The target is a MoaD/ThiS family protein from Gemmatimonadota.

Target sequence: MSTADSVRVFVNAAAVDVPPGSSVLDAVRRWSEDEAVAVARGDRVITDSRGLPVTADFRVSAGSIFRLAPSRKRAAADGDVDSAGAADDP

Starting binder: NPEDEELDLKIYQIIQNTIEDVRILIRSYREDVRRNGPSEVVLLEFIRGLRRSIREQLIELRILLRRRLAQ

Predicted complex (target, then binder):
């Protein structure tokens, strides 16, 4: 009974099996812990099959497809660091 | 018209995502069959995933098409 209690989802085209009721962040972590950390830091956004962002606590369904994309807000902030890189000048 | 161009890009993107999603589901089904052999369970899981993906994308596509055609 317990061995049949997996939900299959896809993260960046890779099949990931998670327990029922798992969040999409749980699926990303099972696929790649480094990418899950990047999502938690705001460096990545999880998108659904429509290309729309989903929250990390979104509960997955069987056959759900997710993709990771760079965060626009985070990328813009990193770009601004170049102009403010004076913090380490001296 | 920039608003129409934005809608056309979104429509194009949804179509491309649908194609990619179908490829993902087919690949997973073929791998399941290769690994475990064909079964009704594997086929039904594939059909369920395909139906969910297509339904969600068609709903969004219909919304965008209505906006595009209503001007």
């Amino acid at each position: 009974m317990s061995t049949a209690d997996s939900v299959r989802v896809f993260v960046n085209a890779a099949a990931v099996d998670v327990p029922p009721g798992s969040s999409v962040l749980d699926a990303v972590r099972r696929w790649s812990e480094d990418e899950a950390v990047a999502v938690a830091r705001g460096d990545r956004v999880i998108t659904d099959s429509r290309g729309l962002p989903v929250t990390a606590d979104f509960r997955v369904s069987a056959g759900s497809i997710f993709r990771l994309a760079p965060s626009r807000k985070r990328a813009a902030a990193d770009g601004d660091v170049d102009s403010a890189g004076a913090a380490d000048d001296p | 018209n920039p608003e129409d161009e934005e809608l056309d890009l979104k429509i194009y993107q949804i179509i491309q995502n649908t194609i990619e999603d179908v490829r993902i589901l087919i690949r997973s089904y073929r791998e399941d069959v290769r690994r475990n052999g064909p079964s009704e369970v594997v086929l039904l899981e594939f059909i369920r995933g395909l139906r969910r993906s297509i339904r969600e994308q068609l709903i969004e596509l219909r919304i965008l098409l209505r906006r595009r055609l209503a001007q």

All structures and binding outcomes here were predicted by a model, and none was measured experimentally.

## Design 1

N17H+S28T came out behind the starting binder in the prediction. On the binder's first helix, Asn17 had hydrogen-bonded to the backbone of target Ser49, and Ser28 had rested against target Phe10. The mutant could not be placed reliably, so either mutation may have been responsible.

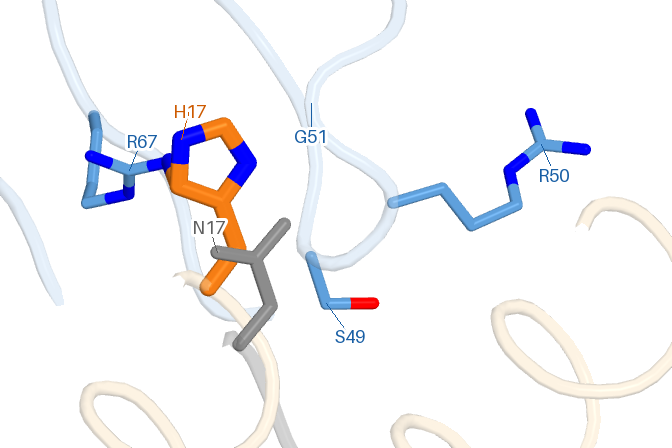
N17H near target Ser49, Arg50, Gly51 and Arg67, with the old side chain gray, the new one orange and target residues blue. In every panel, a dashed line is a polar contact in that particular model; the discussion ignores those that don't recur across predictions.

## Design 2

L9R left predicted affinity essentially unchanged. Neither leucine nor arginine at this first-helix position touched the target consistently, and the starting binder remained the incumbent.

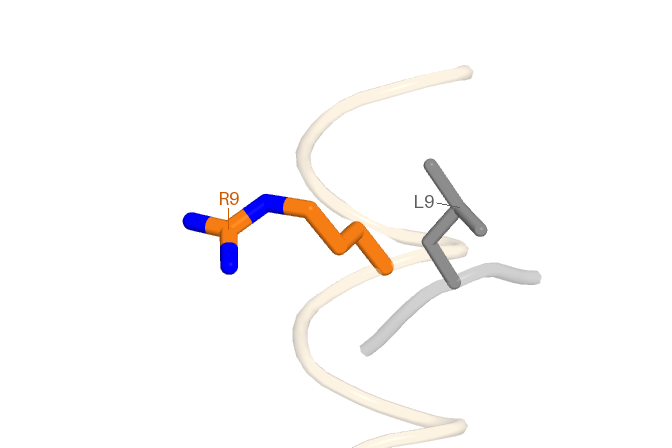
L9R, with no target residue close enough to draw.

## Design 3

D32N+R52Q was computed to be unfavorable. Binder Asp32 had formed a salt bridge with target Arg8, while Arg52, on the second helix, had hydrogen-bonded to the backbone of target Ala62. Both mutations removed a charge, and no dependable complex emerged to separate their effects.

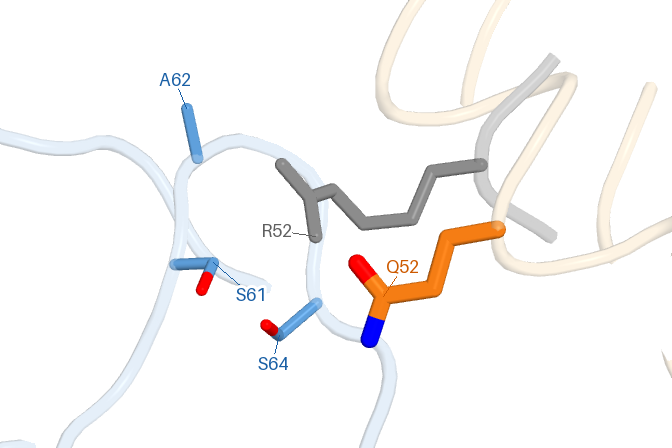
R52Q near target Ser61, Ala62 and Ser64.

## Design 4

R27N+R52F came out level in the prediction and was not kept. Binder position 27 lost a marginal contact with target Ala13, and Phe52 exchanged the arginine's hydrogen bond for packing against target Ser61. Arg52 thus seemed replaceable, which cast suspicion on D32N in design 3.

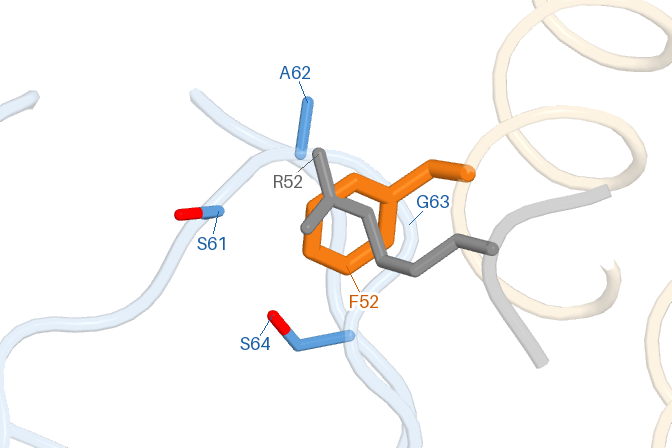
R52F near target Ser61, Ala62, Gly63 and Ser64.

## Design 5

D21E+D32F+Q57F was expected to reduce affinity. Binder Asp21 had lain against target Ile65 and paired with Arg67, Asp32 had paired with target Arg8, and Gln57 had hydrogen-bonded to the target's Ser49 backbone. Lengthening one acid and replacing two polar groups with rings disturbed three sites at once, and the model found no convincing binding mode.

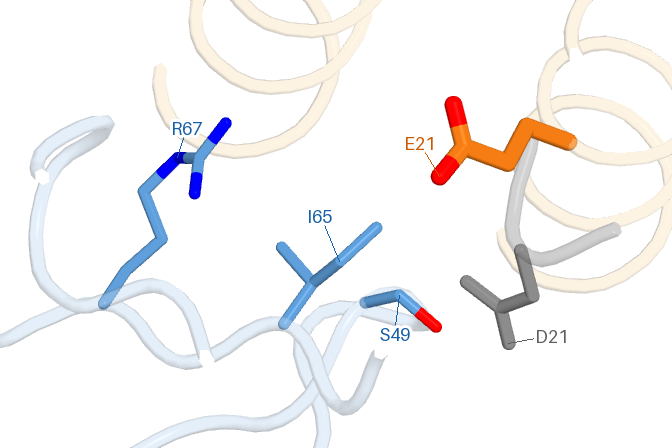
D21E near target Ser49, Ile65 and Arg67.

## Design 6

Q57S was computed to be about neutral and was set aside. The shorter side chain gave up the hydrogen bond to the backbone of target Ser49 and only grazed Arg50, suggesting that this bond contributed little.

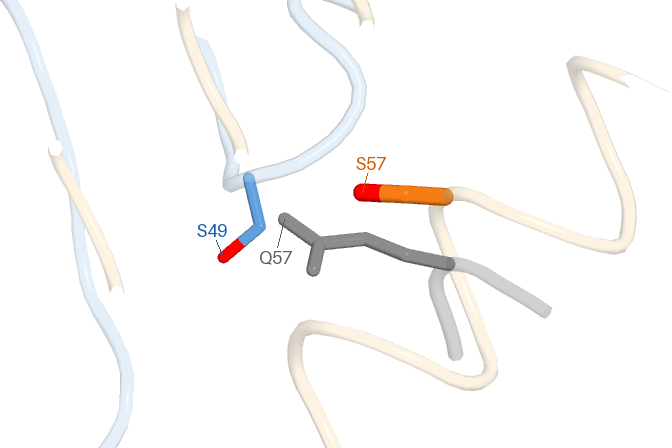
Q57S near target Ser49.

## Design 7

With I24H+S28D, the binder fell behind in the prediction. Its Ile24 had packed against target Phe10 and Ala13, with Ser28 also touching Phe10. Making this nonpolar contact more polar may have been costly, but the mutant's placement was too uncertain to implicate either mutation.

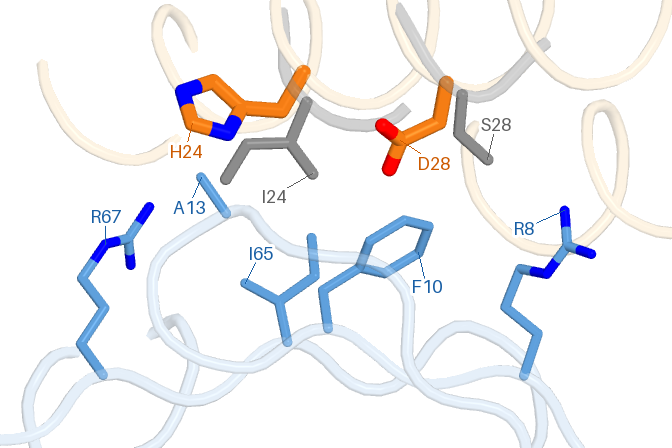
I24H+S28D laid onto the earlier design's pose, near target Arg8, Phe10, Ala13, Ile65 and Arg67.

## Design 8

I26T+G49H was expected to enhance affinity and became the incumbent. Binder position 26 made no lasting target contact before or after. On the second helix, Gly49 had merely brushed target Gly63, whereas His49 packed against Ala62 and Gly63 and hydrogen-bonded to the Ala62 backbone. Binder Asn17 also gained contact with target Arg67. The histidine probably helped by reaching a loop whose small residues leave the backbone accessible, though it was not tested alone.

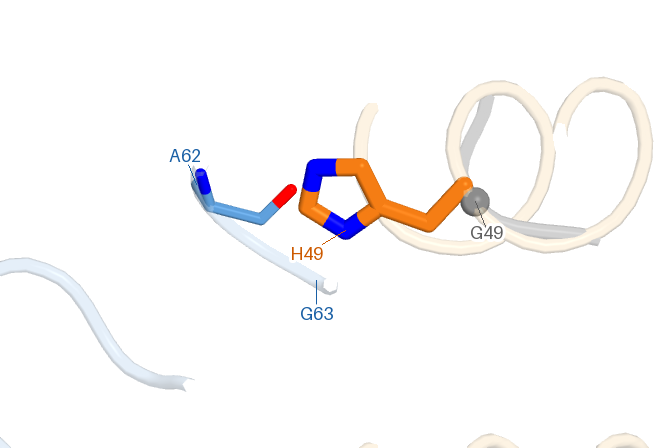
G49H near target Ala62 and Gly63, with the old binder laid onto the new pose.

## Design 9

D32W was computed to be strongly unfavorable, and the binder no longer docked convincingly. Tryptophan could not reproduce the aspartate's salt bridge to target Arg8, and its bulk may have added to the cost. This single mutation supported the earlier suspicion about losing Asp32.

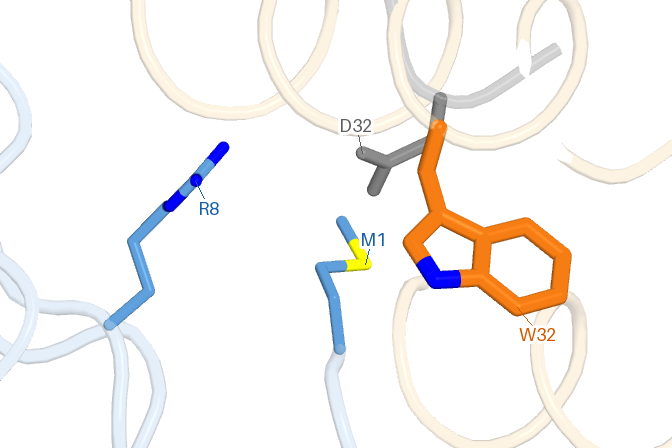
D32W near target Met1 and Arg8.

## Design 10

Y12W+I24M came out behind the incumbent in the prediction. Binder position 12 stayed clear of the interface, while Met24 kept the contacts with target Phe10 and Ala13 and added Ile65. The contacts did not explain the loss, although flexible methionine may fit less firmly than branched isoleucine.

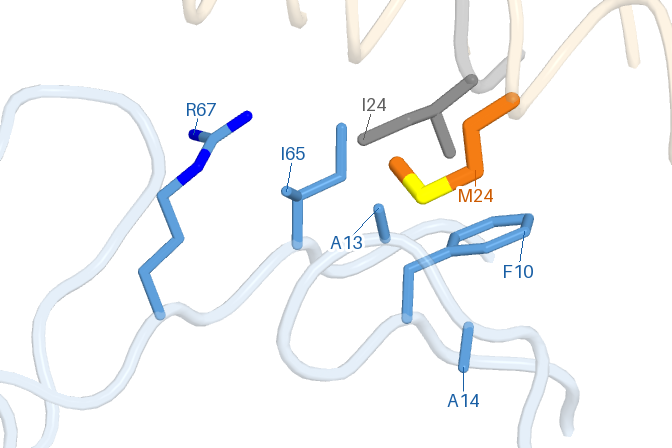
I24M near target Phe10, Ala13, Ala14, Ile65 and Arg67.

## Design 11

S28D was computed to be favorable and was carried forward. Like the serine, binder Asp28 lay against target Phe10, but it also formed a salt bridge with Arg8, its neighbor on the strand. Binder Arg27 gained a hydrogen bond to the backbone of target Ala13. Charge pairing plausibly explained the gain, and I24H became the likelier culprit in design 7, although that design had a different background.

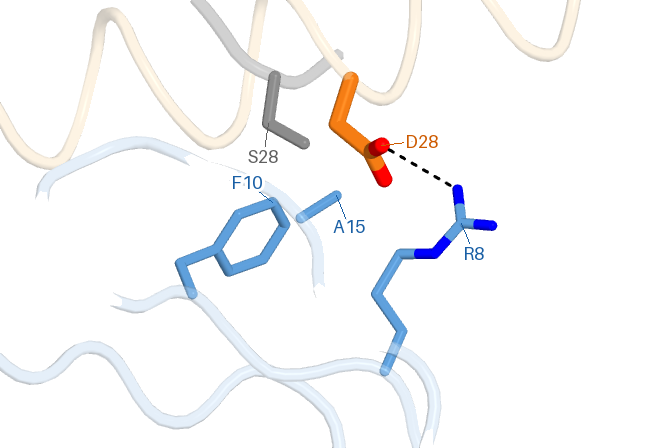
S28D near target Arg8, Phe10 and Ala15.

## Design 12

I14W was expected to reduce affinity sharply. Binder Ile14 had only skimmed target Arg50, and the tryptophan held no stable contact. Three other binder contacts disappeared: Asn17 with target Arg67, and the hydrogen bonds from Asp21 to target Ser49 and from Arg27 to target Ala13. The large ring may have shifted how the first helix sat.

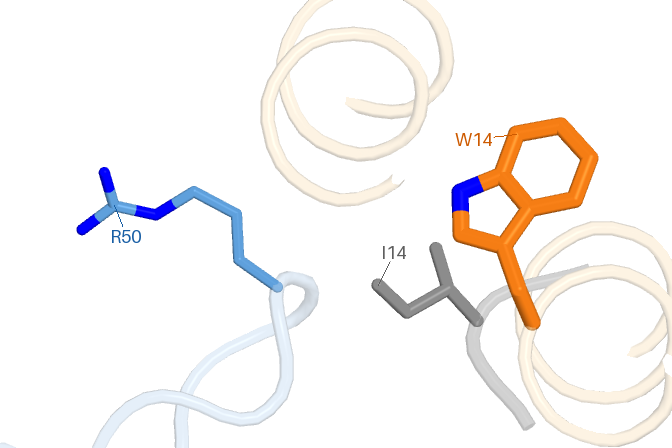
I14W near target Arg50.

## Design 13

E56R came out ahead in the prediction and became the incumbent. On the binder's second helix, Glu56 had lain against target Arg50, whereas Arg56 formed a salt bridge with target Asp48. Binder Ile14 and Asn17 gained packing against target Arg50 and Ser49, respectively, while Gln57 lost its backbone hydrogen bond. These gains apparently outweighed having a positive charge close to Arg50.

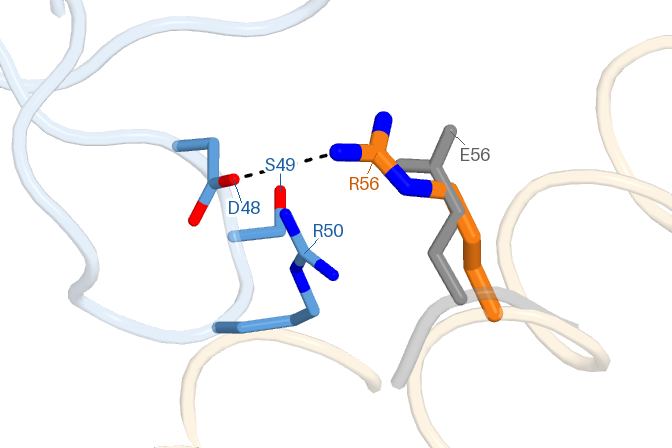
E56R near target Asp48, Ser49 and Arg50.

## Design 14

N17Q+I24M+H49G was computed to be highly unfavorable, with no trustworthy complex. Binder Asn17 had engaged target Ser49 and Arg67, Ile24 had covered target Phe10 and Ala13, and His49 had rested on target Ala62 and Gly63. Removing the histidine undid the likely gain of design 8, but the other two mutations could also have contributed.

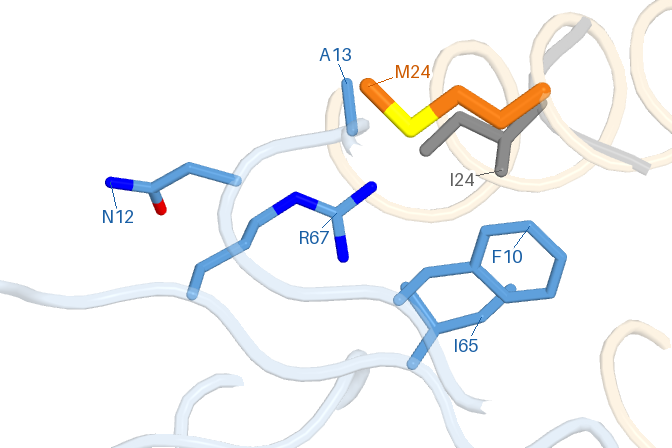
I24M laid onto the earlier design's pose, near target Phe10, Asn12, Ala13, Ile65 and Arg67.

## Design 15

N17D+E20M+R56W fell far behind in the prediction and left the binder's position uncertain. Unlike Asn17, an aspartate side chain could not donate a hydrogen bond to the backbone of target Ser49, and Trp56 could not form the salt bridge with target Asp48. Binder Glu20 had been only loosely in touch with target Ala13 and Arg67, so the other two mutations were likelier causes.

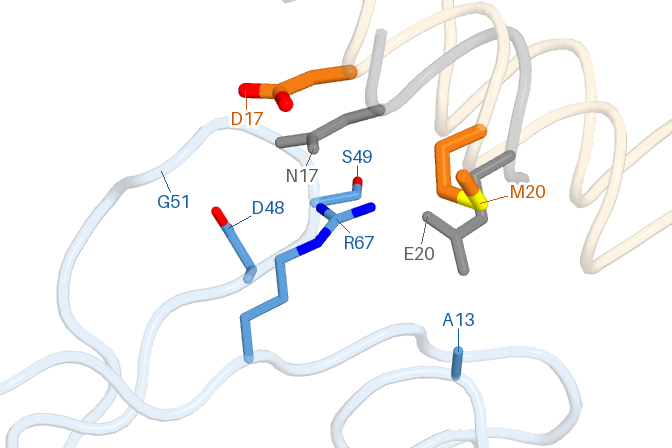
N17D+E20M near target Ala13, Asp48, Ser49, Gly51 and Arg67.

## Design 16

L9R+Q57N+E60Y was expected to enhance affinity and was kept. Binder Arg9 again stayed off the target. Asn57 retained the glutamine's packing against target Ser49 and added a hydrogen bond to it, while Tyr60 extended the glutamate's contact with target Arg50 to include Leu52. Binder Arg52 regained its hydrogen bond to the target's Ala62 backbone, and Asn17 lost its packing against Ser49. An aromatic ring suits both arginine and leucine neighbors, but Tyr60 and Asn57 could not be credited separately.

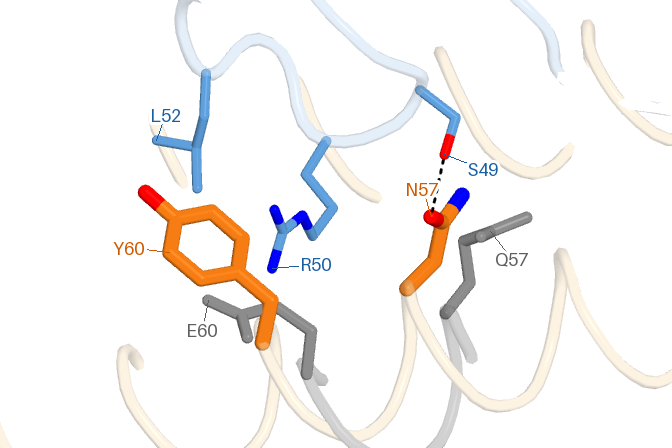
Q57N+E60Y near target Ser49, Arg50 and Leu52.

## What the predictions favored

The best design carried L9R+I26T+S28D+G49H+E56R+Q57N+E60Y. It came out far ahead of the starting binder in the prediction, with a confidently modelled interface.

Final binder: NPEDEELDRKIYQIIQNTIEDVRILTRDYREDVRRNGPSEVVLLEFIRHLRRSIRRNLIYLRILLRRRLAQ

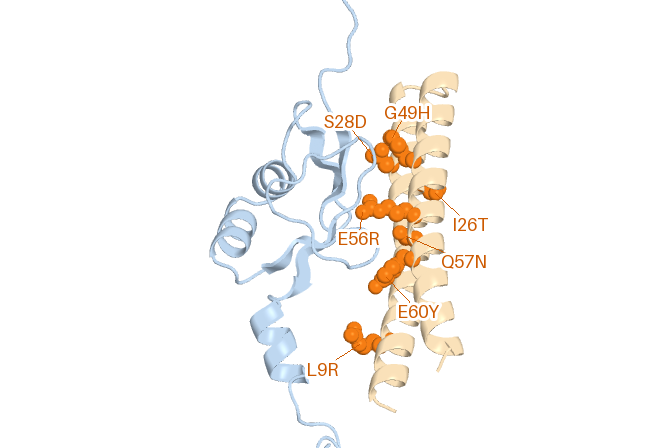
The final complex, with the target pale blue, the binder pale orange and side chains that differ from the start shown as orange spheres.

On the binder's first helix, the predictions favored aliphatic Ile24 and Leu25 over the target patch of Phe10, Ala13 and Ile65. Acids flanked this patch, with binder Asp21 facing target Arg67 and Asp28 facing target Arg8. Binder Asn17 and Arg27 supplied hydrogen bonds to the target backbone at Ser49 and Ala13. Every design that replaced Asp32 fared worse, although its salt bridge was absent from the final model.

On the second helix, the favored combination was histidine at 49 against the target's Ala62–Gly63 loop, arginine at 56 for target Asp48, a short amide at 57 for target Ser49, and an aromatic ring at 60 over target Arg50 and Leu52. Binder positions 9, 52 and 57 tolerated some variation.

The predictions argued most clearly against tryptophan at binder positions 14 and 32. They also discouraged replacing Asn17 or Ile24, even with similar residues, though that evidence came only from combined mutations.